Scientist: The target is a YafQ family toxin from a type II toxin-antitoxin system of Agrilactobacillus fermenti: MIIKRANSFKRQYKKLKKSGYNMTLLDQAIAAVYYNDRPILKKLKDHPLRGKFNGDRELHIQGDWLLRYNIDADRLTLLLLATGTHRNVLGIE

The starting nanobody, numbered sequentially, is: QVQLQESGGGLVQAGGSLRLSCAASGNVSTINLSGWYRQAPGKEREFVAGIYSAGTTYADSVKGRFTISRDNAKNTVYLQMNSLKPEDTAVYYCAALSIEDVKEYWGQGTQVTVSS

In silico complex, binder last:
């Protein structure tokens, strides 16, 4: 499976890293998605999104920190879409 | 840059055991996850086992028989293969992934042949 990153994800990742966030937690979550580690994903409250983001999934890294992603089964691709606060990831909350 | 070197493959009787090793060199601190894949003749490469900081995962066909582990001091990932079956015959590839760099690294593969 190939990983690709949206431009928004790249910018948000860099901002979090420069702000001193524990990026090991994000990398752990991404690896759990990559390996489809069900027990870990359950702990992170991984779930599908609806409406505007229909087809995407999100999980909770810690506190207000989210990861939004999509898996394109046809291209065997994990697309990392956004990470950060609910507002940064979902644009509303 | 990361380089991966597999070893430990060979010929073994059904029911036997082998231990594969994958030694990593180079910028090994950038690796977030490692795994084993296999490809039998005429088949697509398939996932076998994976390891990362939060745990391990296995393909259903190898659960209970194979164990992936890591020695951080040696930067080496292992695949202990027990209760081998002829269906396990394949070239086994080690892979590693850096999430930040979005880079996949692959070894050259090691042949495992299980005779009945």

Where is the site?

Colleague: Mainly on the target's helical stretch from Asp27 to Tyr35, flanked by Ile3, Arg5, Tyr13, Lys17, Asp37 and Ile40. All structures and binding effects here are model predictions, not experimental findings.

Scientist: Mutations are in the binder, and each step is compared with the parent sequence, the best so far. Is Y52D/T57K bad news for binding?

Colleague: Yes, predicted binding suffers badly. In CDR2, Tyr52 lay against the target's Ala31, Ala32 and Tyr35 and hydrogen-bonded to Asp37, while Thr57 touched Tyr35 and Asp37. No reliable pose remains. Aspartate may repel Asp37, though lysine could share the blame.

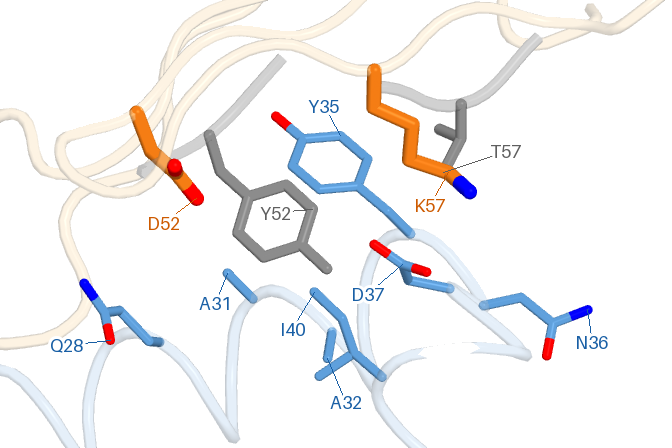
Y52D/T57K near target Tyr35 and Asp37, with old side chains gray, new ones orange and target residues blue. Each close-up shows one of several predicted models, with close polar atoms joined by dashes; some don't hold up in repeat predictions, and the text doesn't count them.

Scientist: Is the interaction likely to be reinforced by G55N/V102A?

Colleague: Yes, it is predicted to be, and this becomes the parent sequence. Asn55 reaches the target's Ile40, where glycine had no steady contact. In CDR3, Ala102 keeps valine's contacts with Ile3 and Arg5, and the binder's Glu104 gains a hydrogen bond to Tyr34. Either mutation could be responsible.

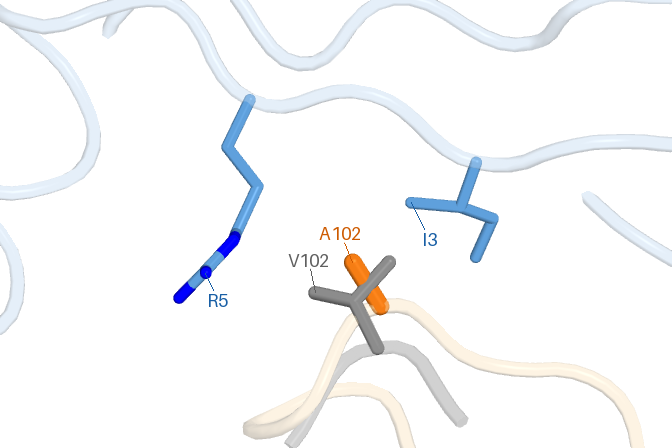
V102A beside target Ile3 and Arg5.

Scientist: Is G50F/I99T a gain or a loss?

Colleague: A large predicted loss. Gly50 grazed the target's Tyr35, and Ile99 rested on Asp27 and Ile30; the variant cannot be placed with confidence. Phenylalanine may crowd Tyr35, and threonine offers less nonpolar surface.

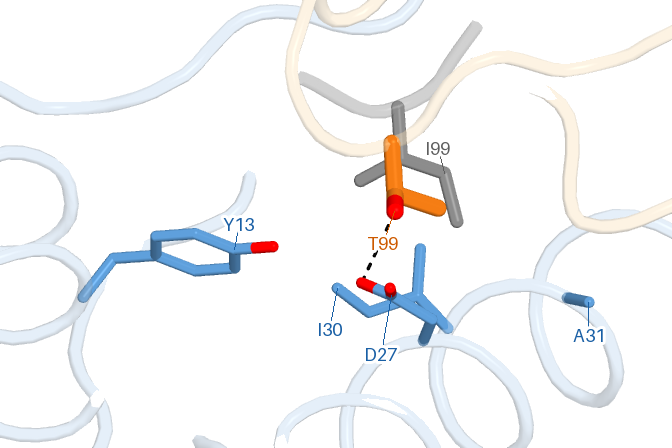
I99T near target Asp27 and Ile30.

Scientist: Explain what L33Y/L97M does to binding.

Colleague: It severely impairs predicted binding. CDR1's Leu33 sat against the target's Ala31, Tyr34 and Tyr35, and Leu97 against Ile3 and Tyr34. The pose is now uncertain. Burying a hydroxyl or a flexible methionine there may be costly.

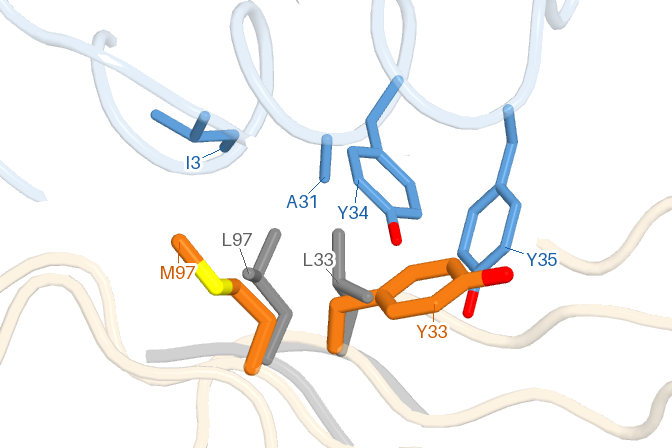
L33Y/L97M laid onto the earlier pose, near target Tyr34 and Tyr35.

Scientist: Any binding penalty from T57V/D101E?

Colleague: None; it's a predicted bonus, and both mutations carry forward. Thr57 was touching only the target's Tyr35, whereas Val57 also meets Asp37. Glu101 brushes Arg5, where aspartate had no steady partner. A methyl replacing the hydroxyl may suit Tyr35's ring, or the longer acid may feel arginine's charge.

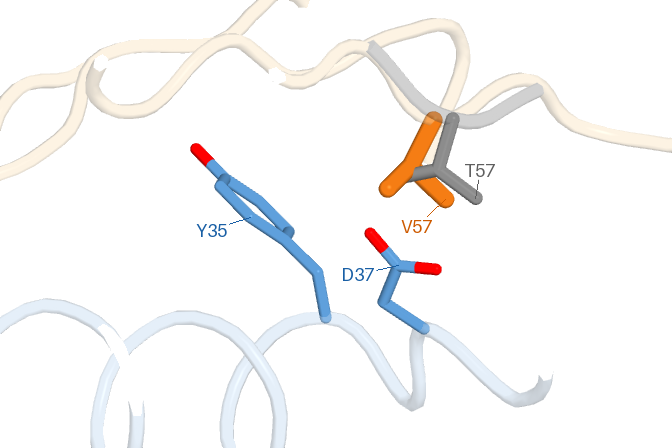
T57V beside target Tyr35 and Asp37.

Scientist: Would I51M/A102Y strengthen the grip?

Colleague: No, the modelled grip weakens. Met51, like isoleucine, only skims the target's Tyr35. Tyr102 touches Ile3 and adds a hydrogen bond to Arg5, which alanine simply leaned on. But the binder's Asn32, Gly35 and Glu100 lose hydrogen bonds to Asp27, Tyr35 and Arg5, respectively. Perhaps the added bulk shifts the binder.

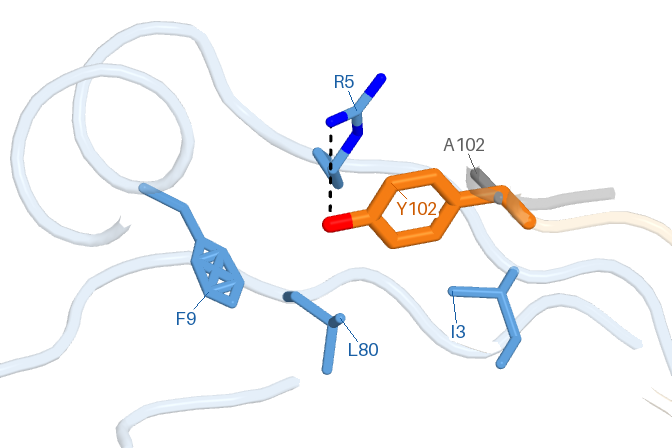
A102Y near target Ile3 and Arg5.

Scientist: Is S34V/Y52R bad news?

Colleague: Yes, predicted binding suffers heavily. Ser34's backbone hydrogen-bonded to the target's Tyr35, and Tyr52 spanned Gln28 to Asp37; no dependable pose survives. Arginine could in principle pair with Asp37, but probably cannot replace a flat ring over Ala31 and Ala32. Valine's share is unclear.

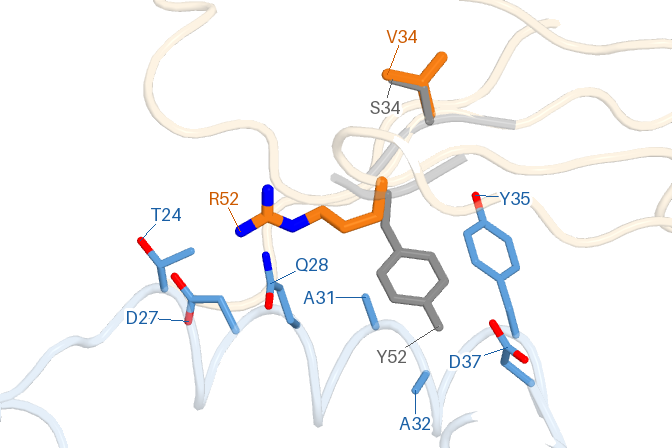
S34V/Y52R laid onto the earlier pose, near target Ala31, Tyr35 and Asp37.

Scientist: Is L33F/L97V likely to reinforce the interaction?

Colleague: Yes, the predictions say so, making this the parent sequence. Phe33 keeps leucine's partners on the target, Ala31, Tyr34 and Tyr35, while Val97 holds Tyr34 and releases Ile3. A nonpolar ring may suit those tyrosines, with valine making room. The earlier tyrosine at 33 had both a hydroxyl and a longer neighbor, Met97.

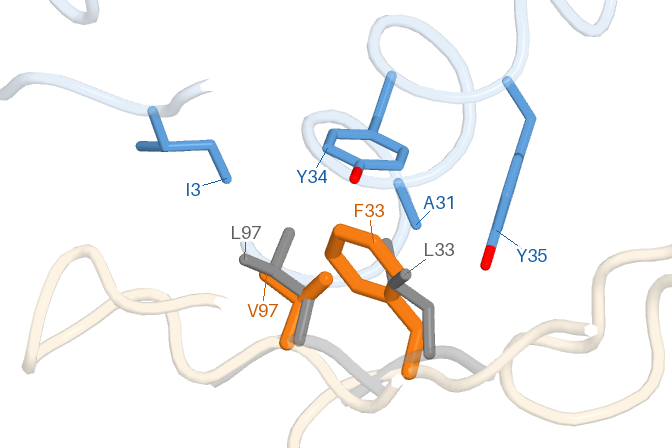
L33F/L97V near target Ala31, Tyr34 and Tyr35.

Scientist: Gain or loss for Y52L/I99G?

Colleague: A steep computed loss, with no trustworthy pose. Leucine cannot make Tyr52's hydrogen bond to the target's Asp37, and glycine removes the side chain that covered Asp27 and Ile30. Both could matter.

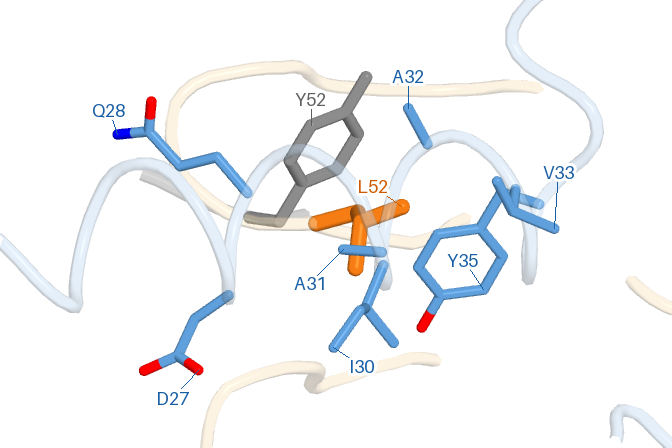
Y52L laid onto the earlier pose, near target Ala31, Ala32 and Tyr35.

Scientist: What does N32Y/S34G do to binding?

Colleague: It greatly impairs predicted binding. Asn32 hydrogen-bonded to the target's Asp27; Tyr32 just lies against it and bonds to Tyr13 instead. Gly34 retains the backbone bond to Tyr35. Losing the Asp27 bond or loosening CDR1 may hurt, but the contacts hardly explain so large a drop.

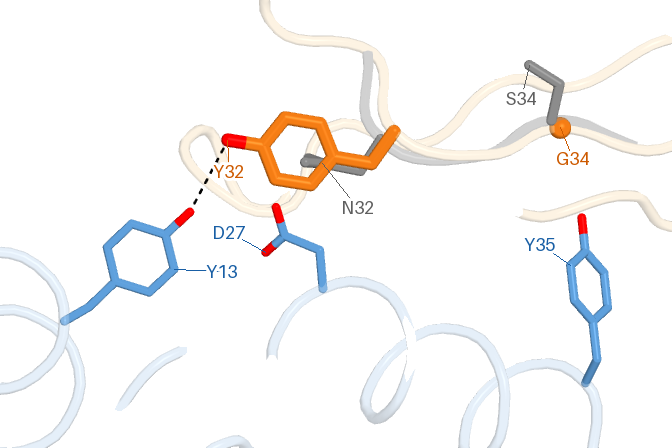
N32Y/S34G near target Tyr13, Asp27 and Tyr35.

Scientist: Any penalty from F33G/Y52R?

Colleague: Yes, a heavy predicted penalty, and the binder's placement becomes uncertain. Both rings that lay against the target's Ala31 and Tyr35 are gone, probably leaving that surface poorly covered.

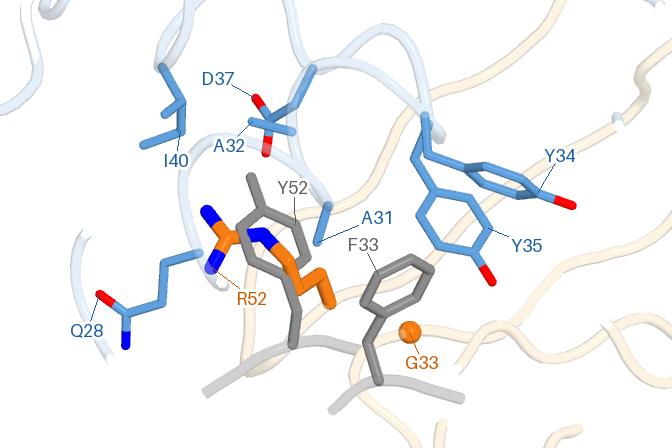
F33G/Y52R near target Ala31, Tyr34 and Tyr35.

Scientist: Would F33T/G50I tighten the hold?

Colleague: No, the predicted hold is far weaker, without a credible pose. Threonine likely covers less of the target's Ala31, Tyr34 and Tyr35 than phenylalanine did, while isoleucine adds bulk where glycine just grazed Tyr35.

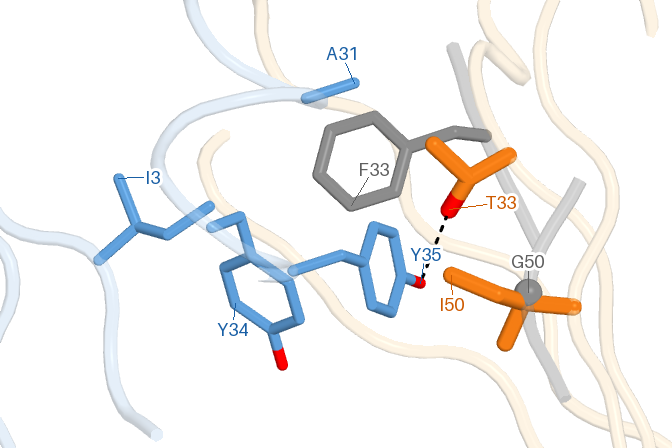
F33T/G50I near target Ala31, Tyr34 and Tyr35.

Scientist: Does G50R/A102G spell trouble?

Colleague: Yes, modelled binding suffers greatly. Arg50 presses on the target's Tyr35, and Gly102 trades alanine's packing on Ile3 and Arg5 for a backbone hydrogen bond with Ile3. Despite new contacts elsewhere, the binder's Ser34 and Phe47 lose Tyr35, and Tyr52 loses Ala32. Arginine may displace Tyr35's usual partners, consistent with the other bulky replacements at 50.

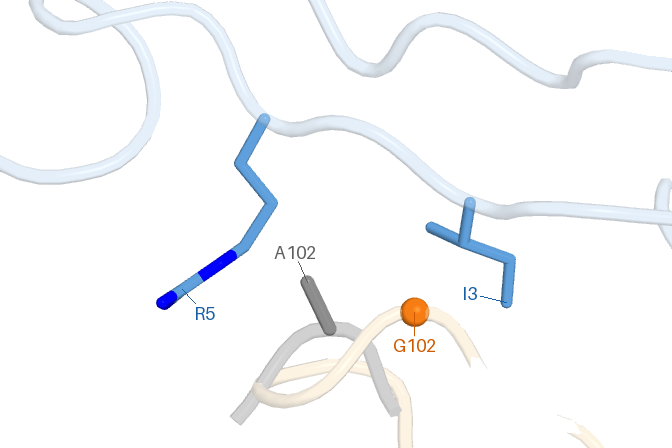
A102G beside target Ile3 and Arg5.

Scientist: Is V97I/I99P likely to reinforce binding?

Colleague: No, it is expected to undermine it. Ile97 meets the target's Tyr34 as valine did. Pro99 keeps Ile30 but loses isoleucine's contact with Asp27, against which the binder's Asn32 now packs. Proline may cover too little or constrain CDR3.

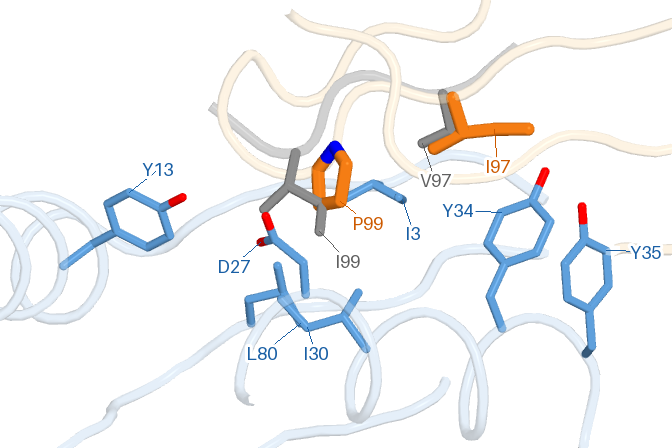
V97I/I99P near target Asp27, Ile30 and Tyr34.

Scientist: Is S34V/Y52L a gain or a loss?

Colleague: A predicted loss. Val34 preserves the backbone bond to the target's Tyr35. Leu52 sits on Asp27, Gln28 and Ala31, giving up tyrosine's contacts with Ala32, Tyr35 and Asp37, and the binder's Ser53 loses Gln28. New CDR3 contacts with Arg5 and Met1 apparently don't compensate.

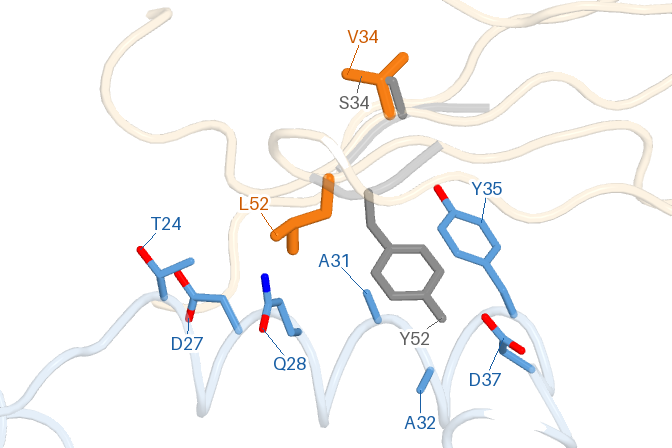
S34V/Y52L near target Gln28, Ala31 and Tyr35.

Scientist: Explain the effect of N32F/F33V.

Colleague: It sharply impairs computed binding. Phe32 touches the target's Asp27 and Ala31 but cannot make asparagine's hydrogen bond. Val33 keeps Ala31 and Tyr35 yet misses Tyr34, and the binder's Tyr52 loses Gln28. A ring at 32 seems no substitute for one at 33.

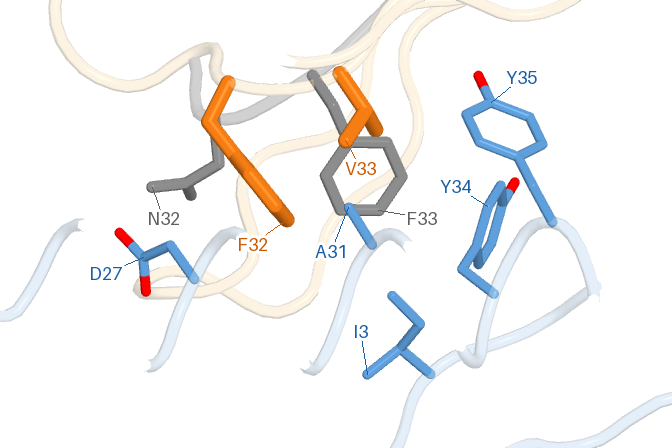
N32F/F33V near target Asp27, Ala31 and Tyr34.

Scientist: Any penalty from Y52N/N55F?

Colleague: Yes, a predicted penalty. Of tyrosine's partners on the target, Asn52 keeps only Ala31. Phe55 extends from Ile40 onto Ala31, Ala32 and Asp37, perhaps partly filling the vacancy, but the hydrogen bond to Asp37 is gone.

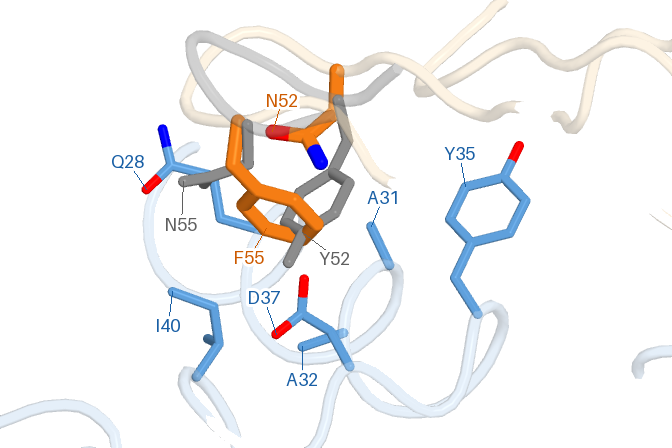
Y52N/N55F near target Ala31, Asp37 and Ile40.

Scientist: Which design is best overall?

Colleague: The one carrying L33F/G55N/T57V/L97V/D101E/V102A, predicted to bind far better than the start, with a confident interface: QVQLQESGGGLVQAGGSLRLSCAASGNVSTINFSGWYRQAPGKEREFVAGIYSANTVYADSVKGRFTISRDNAKNTVYLQMNSLKPEDTAVYYCAAVSIEEAKEYWGQGTQVTVSS

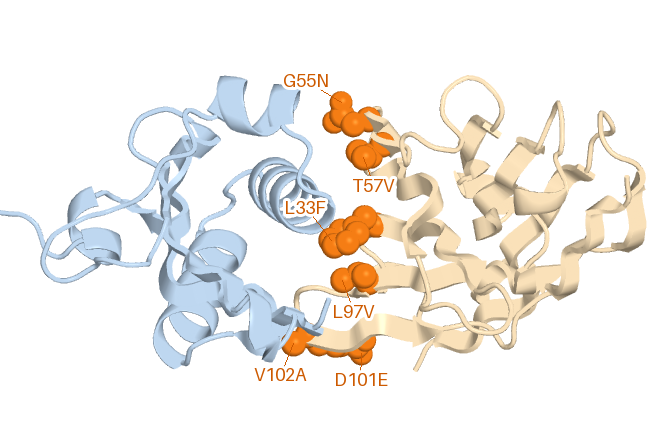
The final complex, target pale blue and binder pale orange, with side chains that differ from the start as orange spheres.

Scientist: What does this target want from a binder?

Colleague: The predictions favor rings over its Ala31, Ala32, Tyr34 and Tyr35 patch: phenylalanine at binder position 33, and tyrosine at 52, which also hydrogen-bonds to Asp37. Around them they favor compact nonpolar Val57, Val97 and Ala102, with Ile99 on the target's Ile30 and Asn55 on its Ile40.

The polar anchors pair binder Asn32 with target Asp27, Ser53 with Gln28, Glu100 with Lys17 and Glu104 with Tyr34, while the backbones of Ser34 and Glu100 hold Tyr35 and Arg5.

They disfavor replacing Tyr52 or Ile99, enlarging Gly50, small residues at 33, and rings at 32 or 102. Since mutations came in pairs, each single-position preference is an inference.